# Designing a nanobody against a DUF4325 domain-containing protein

The target is a DUF4325 domain-containing protein from an unclassified Methanimicrococcus.

Target sequence: MIIQAKNYISTGFGSNDAKTISNLIDDLLRKEESVTIDFSGIDFYCTYFFNRGFTFRLDTMSQEEYDSKIKIIGLNKTGTAAYNLSYDNSVDYFKIPFEMRKARNEEIAELVEELIN

Starting nanobody, numbered sequentially along the chain: QVQLVETGGGLVQAGGSLRLSCVASGGTVSEYEFGWFRQAPGKERDFVAGITRRSGKTYYQDSVKGRFTISRDNAKNTVYLQMNSLKPEDTAVYYCKATDLGVSDYFNSYNVWGRGTLVTVSS

The predicted pose of the binder on its target:
């Protein structure tokens, strides 16, 4: 099943757009074996959008399962680069033990508190 | 940008020891989170050991816990993996990874990889 992202979101950039596309994918995968998202007509992207909308799923899905169920077409050059970086980083990130990932997040939070204060 | 070179790989008998070194240049090891990963023939690259940037807490894959030790030497700008009680299953190319975390979540970090060093453990 192919969906036009431009019918649901304005950019591949913001957190609201990422949540919208993520929820749509989840709804479709309950009914379909796979989903294809066509990004034609969307020009602006960041890695964060793909992290939150797509590649976080690599925490619980193998690369083979993810690639078979979720397909993306119609990205421009910057969208392709952002998606590939999101995918590669997520593959490596979810191989780190959960307790180390938790410790990383705590260190980031402490640093942010120090900068604010 | 930081660059990483691994050394210390080689052929060793089961039960033996090796120490891998990850020498950093163009950056300071205390500014990064580090990990050792390994890739056996025909397998995916898997986590072995990690050390956090600020606190220096260490984490290990279950199969190496108690046998391997990750450490950091700021004066030599080097991260080590001490490997003891080596088994044939430990045979792999070992990669050092530095992660620049910034002030954002894990998705906004970026990774630098070394070229790898081969460890072969004979029975």
């Amino acid at each position: 099943m192919i969906i036009q992202a431009k019918n649901y979101i304005s950019t591949g950039f913001g957190s609201n757009d990422a949540k919208t596309i993520s929820n749509l994918i989840d709804d479709l995968l309950r009914k379909e074996e796979s989903v294809t998202i066509d990004f034609s007509g969307i020009d602006f992207y960041c890695t964060y959008f793909f992290n939150r909308g797509f590649t976080f799923r690599l925490d619980t899905m193998s690369q083979e399962e993810y690639d078979s169920k979720i397909k993306i077409i119609g990205l421009n050059k910057t969208g392709t680069a952002a998606y590939n970086l999101s995918y590669d980083n997520s593959v490596d990130y979810f191989k780190i033990p959960f307790e180390m990932r938790k410790a990383r997040n705590e260190e980031i939070a402490e640093l942010v508190e120090e900068l604010i204060n | 940008q930081v660059q990483l070179v691994e050394t210390g790989g080689g052929l060793v008998q089961a039960g033996g020891s090796l120490r891998l070194s990850c020498v950093a240049s163009g950056g300071t090891v205390s500014e990064y989170e580090f990990g050792w990963f390994r890739q056996a023939p025909g397998k995916e690259r898997d986590f072995v050991a990690g050390i956090t940037r600020r606190s220096g807490k260490t984490y290990y894959q279950d199969s190496v816990k108690g046998r391997f030790t990750i450490s950091r030497d700021n004066a030599k700008n080097t991260v080590y993996l001490q490997m003891n009680s080596l088994k044939p299953e430990d045979t792999a190319v070992y990669y050092c990874k530095a992660t620049d975390l910034g002030v954002s979540d894990y998705f906004n970090s970026y990774n630098v990889w070394g070229r790898g060093t081969l460890v072969t453990v004979s029975s």

Every structure and outcome here is a computed prediction, with nothing measured in a lab.

## Phe107Ile

In CDR3, Phe107 packs against the target's Asn51, Arg52, Phe56 and Phe94, and its backbone hydrogen-bonds to Asn51. Is Phe107Ile predicted to enhance affinity, reduce it or leave it alone?

It looks neutral, so the starting design remains the current lead. Isoleucine lies against the target's Asn51, Asn89, Ser90 and Tyr93, and the backbone bond moves to Asn89. In this version of the loop, gains and losses seem to balance.

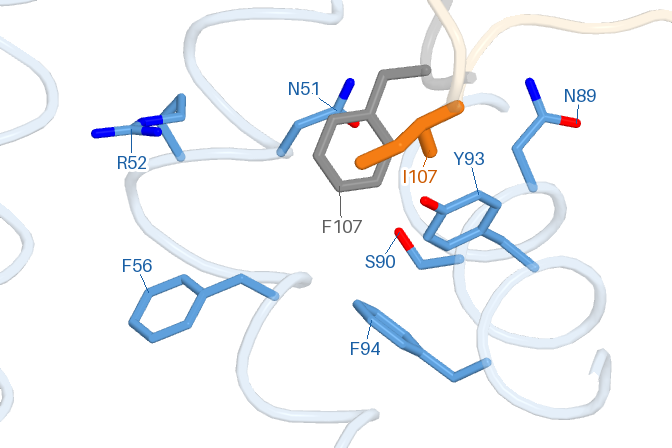
Phe107Ile near the target's Asn51, Tyr93 and Phe94, with the old side chain gray, the new one orange and target residues blue. These views use one predicted model apiece and draw its polar contacts as dashes; the discussion ignores those that don't recur across predictions.

## Leu101Ile + Tyr106Pro + Phe107Ile

Within CDR3, Leu101 rests on the target's Arg104, Tyr106 on its Tyr93 and Phe94, and Phe107 on the patch around its Asn51. After these changes, is the nanobody predicted to bind more or less avidly?

More avidly, it seems, and this variant becomes the current lead. Ile101 adds packing on the target's Ile108. Pro106 touches the target's Tyr93, Arg104 and Ile108, with a backbone hydrogen bond to Arg104, while Ile107 covers its Asn51, Asn89, Ser90, Tyr93 and Phe94. Proline may stiffen the loop in a useful shape, though no single change can take the credit.

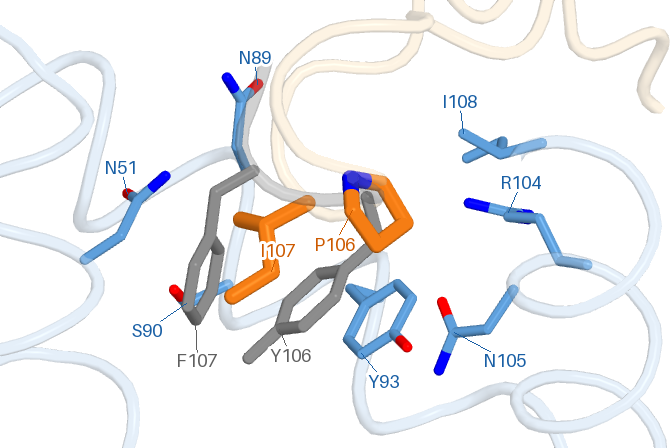
Phe107Ile and Tyr106Pro beside the target's Asn51, Tyr93, Arg104 and Ile108.

## Gly102Ser

Gly102 in CDR3 only grazes the target's Ile108. Does the model find Gly102Ser harmful or helpful to the complex?

Neither; it is roughly neutral and is not kept. Serine makes equally little contact, probably because this position lies at the margin of the interface.

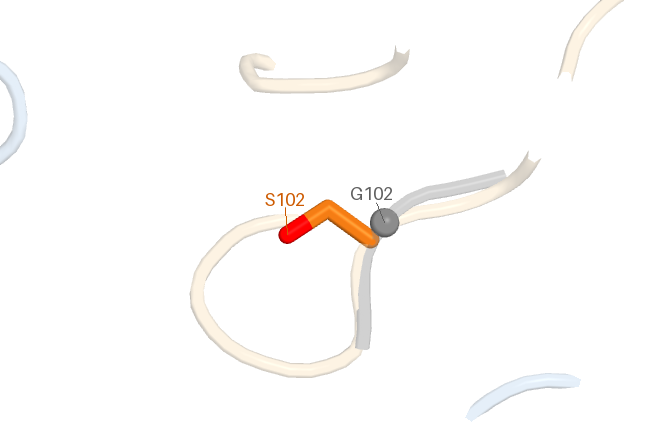
Gly102Ser, with no target residue near enough to be drawn.

## Asn108Asp

Asn108 in CDR3 hydrogen-bonds to the target's Thr47 and Asn51. What is the expected binding outcome of Asn108Asp?

Probably improved binding, and Asp108 joins the current lead. Aspartate has the same partners, so the contacts alone do not explain the gain. A charged carboxylate may accept those hydrogen bonds more strongly than an amide does.

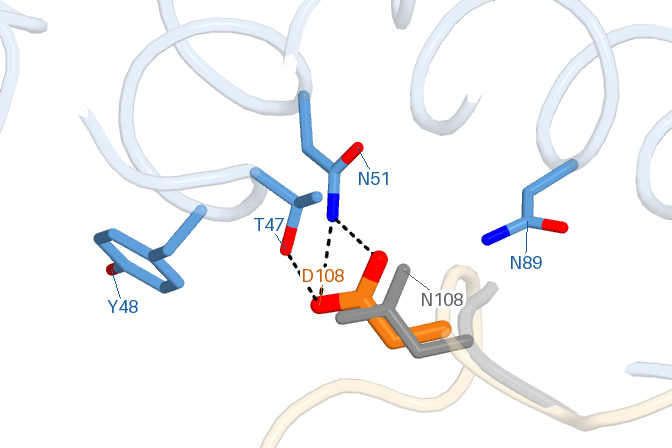
Asn108Asp with the target's Thr47, Tyr48, Asn51 and Asn89.

## Ile107Phe

The binder's Ile107 sits against the target's Asn51, Asn89, Ser90, Tyr93 and Phe94. Would restoring phenylalanine make the binder better in the model?

Probably not; it looks worse, so isoleucine stays. The ring reaches the target's Phe56 but gives up packing on Asn89 and Ser90, and the binder's Ser109 loses its hydrogen bond to the target's Arg104. These two side chains were equivalent earlier, which suggests that the preference depends on the surrounding loop.

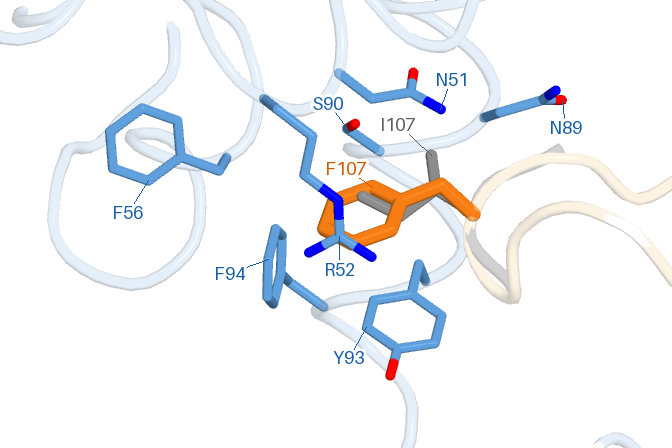
Ile107Phe among the target's Asn51, Phe56, Asn89, Ser90 and Tyr93.

## Glu33Trp + Tyr59Val

Glu33 in CDR1 packs on the target's Met100 and forms a salt bridge with its Arg104. Tyr59 in CDR2 lies over the target's Glu99 and Met100. Is this variant a stronger predicted binder than the current lead?

No, it is predicted to be far weaker and is dropped. Trp33 contacts the target's Arg104 and Glu107 but cannot supply the salt bridge, while Val59 keeps its neighbors with a much smaller side chain. The lost charge, the lost ring or both could be responsible.

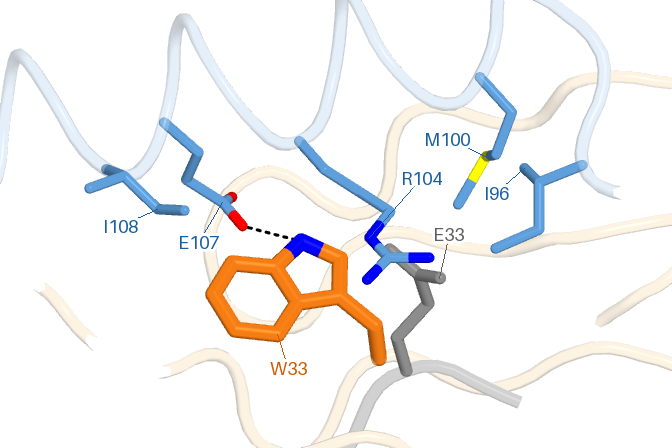
Glu33Trp beside the target's Met100, Arg104 and Glu107.

## Asp105Glu + Ser109Asp

In CDR3, Asp105 packs on the target's Tyr48, hydrogen-bonds to its Asn51 and forms a salt bridge with its Arg52. Ser109 hydrogen-bonds to the target's Arg104. Should this pair be classed as enhancing, reducing or neutral for predicted affinity?

It sharply reduces predicted affinity and is discarded. Glu105 keeps the packing and salt bridge but misses the target's Asn51, perhaps because it is too long. Asp109 gains a salt bridge to the target's Arg104, so an extra charge pair is no guarantee of improvement.

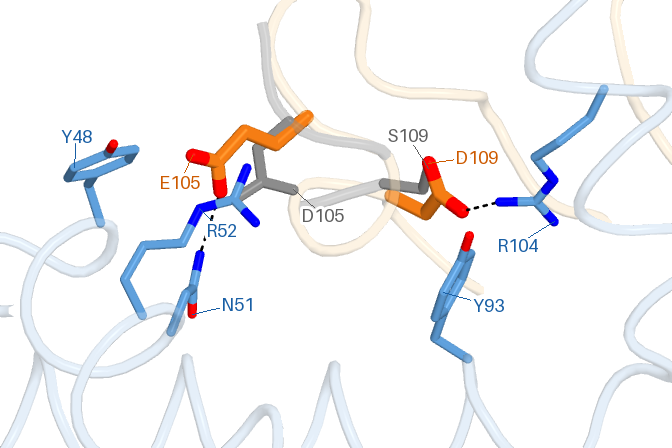
Asp105Glu and Ser109Asp with the target's Tyr48, Asn51, Arg52 and Arg104.

## Ile51Trp + Ile101Trp + Ile107Trp

Ile51 in CDR2 hardly meets the target's Met100. In CDR3, Ile101 packs on the target's Arg104 and Ile108, and Ile107 on the surface around its Ser90 and Tyr93. With tryptophan at all three positions, is modelled binding more or less avid?

Less avid, it seems, and the current lead stands. Trp51 stays peripheral, Trp101 spreads to the target's Glu107 and Leu111, and Trp107 adds hydrogen bonds to its Asn51 and Ser90. However, the binder's Arg53 loses a salt bridge to the target's Glu107, and its Ser109 lets go of the target's Arg104. The bulky rings may displace their neighbors.

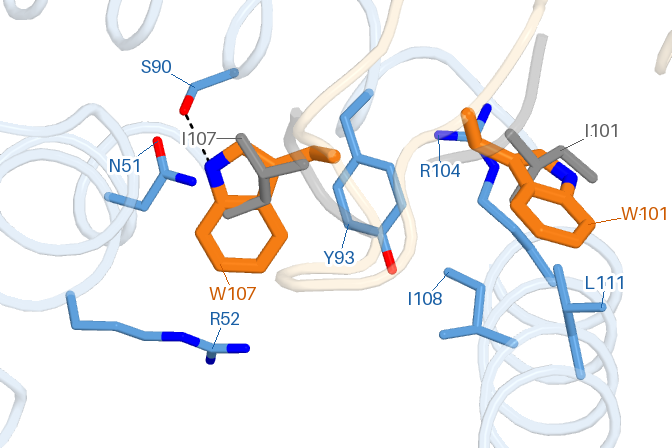
Ile107Trp and Ile101Trp near the target's Asn51, Ser90, Arg104 and Leu111.

## Glu33Ile + Thr99Glu + Asp105Glu

The binder's Glu33 and Asp105 pair with the target's Arg104 and Arg52, respectively, while Thr99 in CDR3 only brushes that Arg104. Are these changes predicted to harm or help the complex?

They look very harmful and are rejected. The model cannot place the variant reliably, so there are no new contacts to read. Removing one acidic anchor while lengthening another is a plausible cause, but Glu99 in the binder could also contribute.

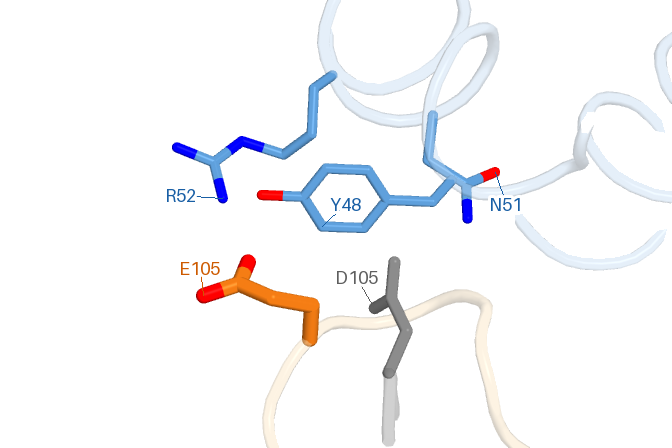
Asp105Glu with the target's Tyr48, Asn51 and Arg52.

## Arg53Pro + Ile107Arg + Asn111Ser

Arg53 in CDR2 forms a salt bridge with the target's Glu107. In CDR3, Ile107 packs around the target's Tyr93, and Asn111 hydrogen-bonds to its Asp92. What binding outcome is expected?

Probably diminished binding, so none of these is kept. Pro53 and Ser111 scarcely reach the target, while Arg107 retains most of isoleucine's packing. The binder's Ile101 also comes away from the target's Arg104 and Ile108. Some new framework contacts appear, but they apparently fail to make up for the losses.

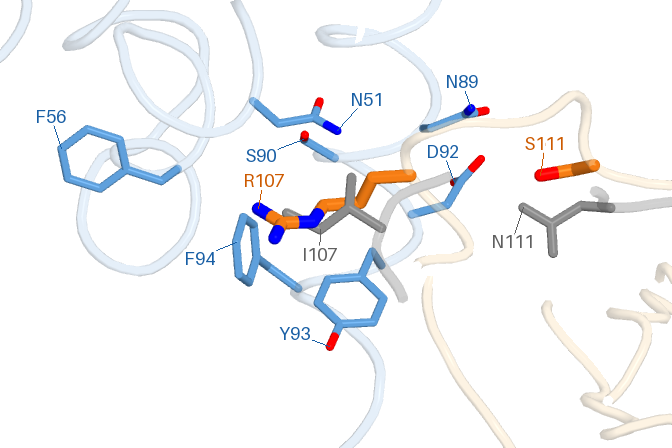
Ile107Arg and Asn111Ser near the target's Asn89, Asp92, Tyr93 and Phe94.

## Tyr59Leu

Tyr59 in CDR2 covers the target's Glu99 and Met100. Would leucine here make a better predicted binder?

Probably not; it looks much worse, and tyrosine stays. Leucine touches the same residues and adds the target's Pro97, but the framework's Glu44 and Arg45 both lose their hold on the target's Lys95. The broad tyrosine side chain may help set the angle at which the nanobody docks.

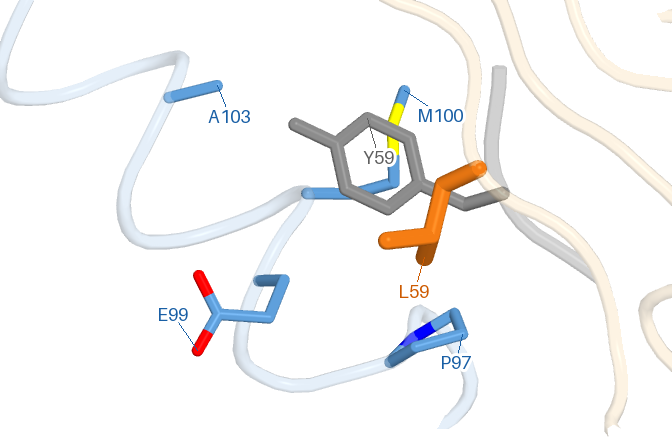
Tyr59Leu beside the target's Pro97, Glu99, Met100 and Ala103.

## Gly50Leu

Gly50 in CDR2 makes only faint contact with the target's Met100. Is Gly50Leu predicted to bind more strongly than the current lead?

No, the prediction is far weaker, and glycine is retained. No dependable binding pose emerges. Glycine probably leaves room for the target's Met100 or for neighboring binder side chains, so a residue with little contact can still matter.

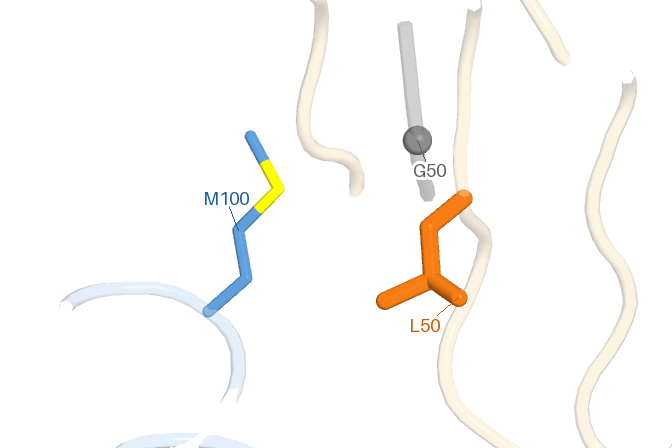
Gly50Leu next to the target's Met100.

## Arg54Tyr + Asp108Leu

Arg54 in CDR2 forms a salt bridge with the target's Glu114, and both packs on and makes a backbone hydrogen bond to its Glu107. Asp108 in CDR3 hydrogen-bonds to the target's Thr47 and Asn51. Does this pair raise, lower or preserve predicted affinity?

It lowers predicted affinity greatly and is set aside. The model finds no convincing arrangement for the complex. Each change removes a charge that suited a polar part of the target, and either could be to blame.

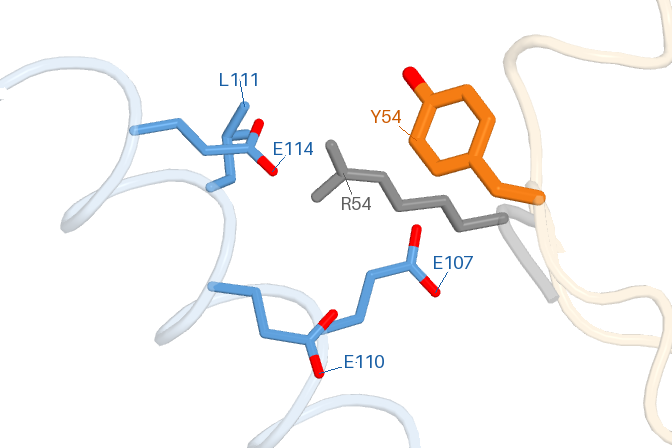
Arg54Tyr, laid onto the earlier design's pose, near the target's Glu107, Glu110 and Glu114.

## Ile101Tyr + Asp105Gln + Ser109Thr

In CDR3, Ile101 packs on the target's Arg104 and Ile108, Asp105 engages its Tyr48, Asn51 and Arg52, and Ser109 hydrogen-bonds to its Arg104. Is the variant expected to bind more or less avidly?

Less avidly, by the prediction, so the current lead is unchanged. Tyr101 adds a hydrogen bond to the target's Glu107, but Gln105 keeps only the packing on its Tyr48, and Thr109 loses serine's hydrogen bond. The missing polar contacts likely outweigh the new one.

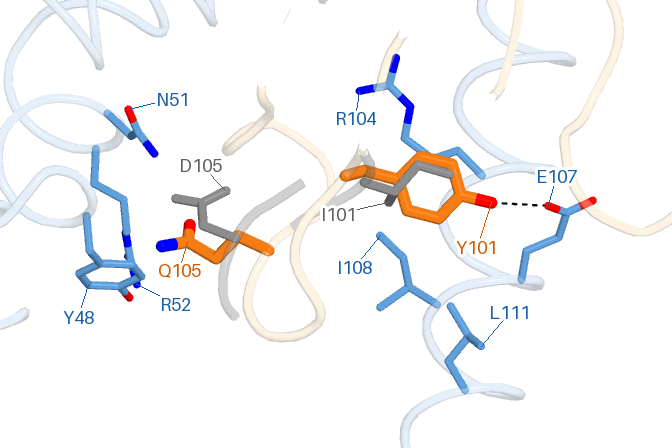
Ile101Tyr and Asp105Gln with the target's Tyr48, Arg52, Arg104 and Glu107.

## Pro106Met

Pro106 in CDR3 nestles against the target's Tyr93, Asn105 and Ile108, with a backbone hydrogen bond to its Arg104. Is Pro106Met harmful or helpful to the modelled complex?

Very harmful, so proline stays. Methionine keeps most of these contacts but misses the target's Ile108, and the binder's Ser109 loses its bond to the target's Arg104. So large an effect suggests that proline also holds the loop in shape.

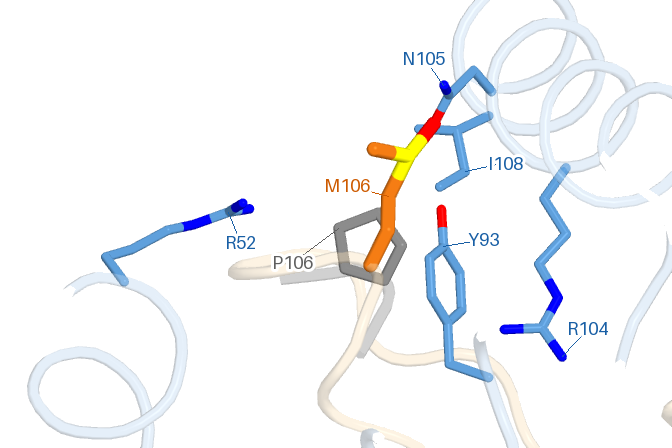
Pro106Met among the target's Tyr93, Arg104, Asn105 and Ile108.

## Arg54His + Tyr59Met + Asp105Thr

In CDR2, Arg54 engages the target's Glu107 and Glu114, and Tyr59 lies on its Glu99 and Met100. In CDR3, Asp105 pairs with the target's Arg52. What is the expected effect on binding?

Probably much diminished binding, and the variant is abandoned. Its position on the target is too uncertain to describe. Mostly uncharged histidine and neutral threonine are poor partners for salt bridges, and methionine lacks the aromatic ring, but these effects cannot be separated.

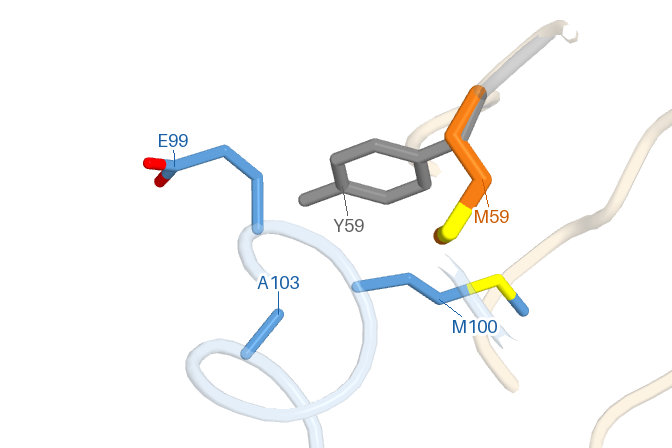
Tyr59Met, laid onto the earlier design's pose, beside the target's Glu99, Met100 and Ala103.

## Arg54Lys + Val103Leu

Arg54 in CDR2 contacts the target's Glu107 and Glu114, while Val103 in CDR3 just skims its Ile108. Would these changes improve the binder in the model?

Probably, yes, and the variant becomes the current lead. Lys54 keeps the backbone bond to the target's Glu107 and forms salt bridges with both Glu110 and Glu114. Leu103 reaches the target's Leu111 and Leu115, and the binder's Asp108 gains a hydrogen bond to the target's Asn89. Better charge pairing, added hydrophobic packing or both may explain the gain.

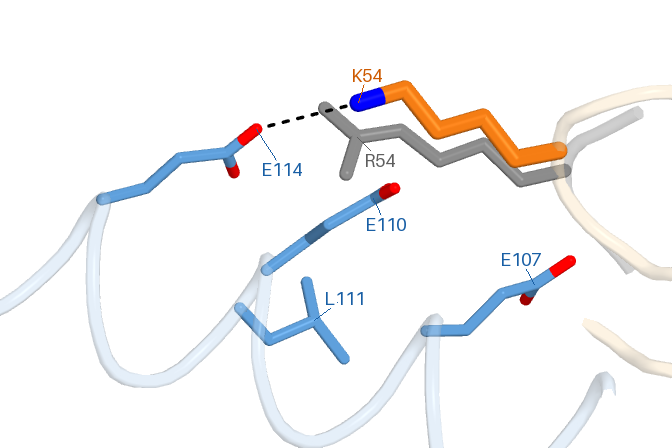
Arg54Lys with the target's Glu107, Glu110, Leu111 and Glu114.

## Glu33Phe + Asn111Gln

Glu33 in CDR1 touches the target's Met100 and pairs with its Arg104. Asn111 in CDR3 now has only marginal contact with the target's Asp92. Is this variant predicted to be stronger than the current lead?

No, it is predicted to be much weaker and is not adopted. Phe33 packs on the target's Arg104, Glu107 and Ile108 without a salt bridge, and Gln111 remains peripheral. The binder's Ile101 loses packing on the target's Arg104, as does its Leu103 on the target's Leu111. The lost charge and crowding by the ring are plausible causes, though the glutamine may contribute.

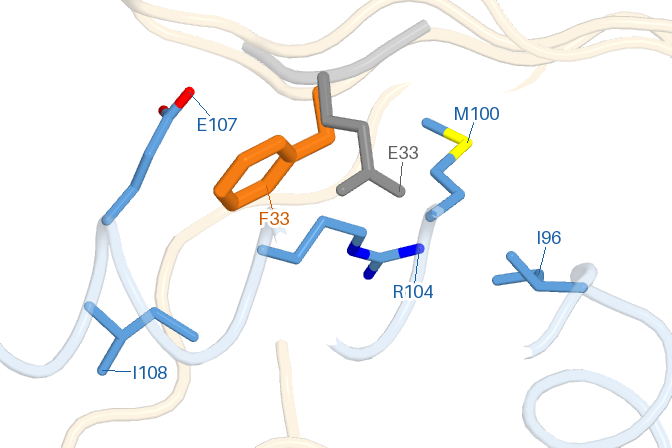
Glu33Phe near the target's Met100, Arg104, Glu107 and Ile108.

## The resulting design

The best design carries Arg54Lys + Leu101Ile + Val103Leu + Tyr106Pro + Phe107Ile + Asn108Asp. It is predicted to bind far better than the starting nanobody, with a confidently modelled interface.

Final sequence: QVQLVETGGGLVQAGGSLRLSCVASGGTVSEYEFGWFRQAPGKERDFVAGITRKSGKTYYQDSVKGRFTISRDNAKNTVYLQMNSLKPEDTAVYYCKATDIGLSDPIDSYNVWGRGTLVTVSS

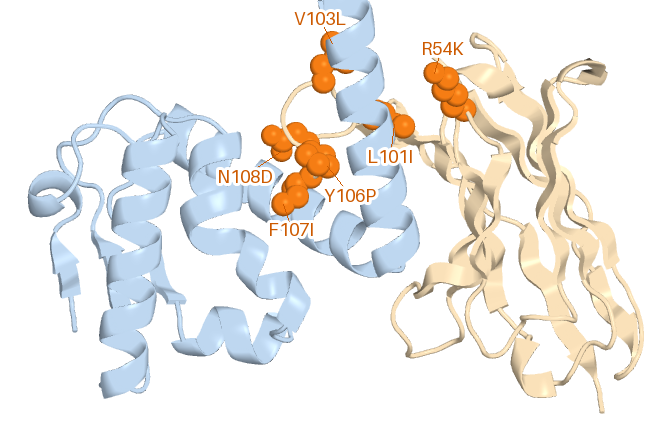
The whole final complex, with the target pale blue, the binder pale orange and side chains that differ from the start as orange spheres.

## What this target wants from a binder

The predictions favor matched charges along the target's helices. Binder positions 33 and 105 suit glutamate and aspartate, facing the target's Arg104 and Arg52. Every variant altering either fared worse, although always alongside other changes. Arg53 and Lys54 in the binder meet the target's acidic Glu107, Glu110 and Glu114. Aspartate is preferred to asparagine at binder position 108, beside the target's Thr47 and Asn51, and framework residues 44 to 46 hold the target's Lys95.

For packing, the predictions favor aliphatic side chains in CDR3: Ile101 on the target's Arg104 and Ile108, Leu103 on its Leu111 and Leu115, and Ile107 by its Tyr93 and Phe94, with Pro106 apparently shaping the loop. Near the target's Met100, they favor keeping the binder's aromatic Tyr59 and tiny Gly50.

They argue against giving up salt bridges for bulk, filling the space at binder position 50, or placing large rings at binder positions 33, 101 and 107 in the improved design. New contacts alone are a poor guide, since several variants gained hydrogen bonds to the target's Glu107 and were still predicted to bind more weakly.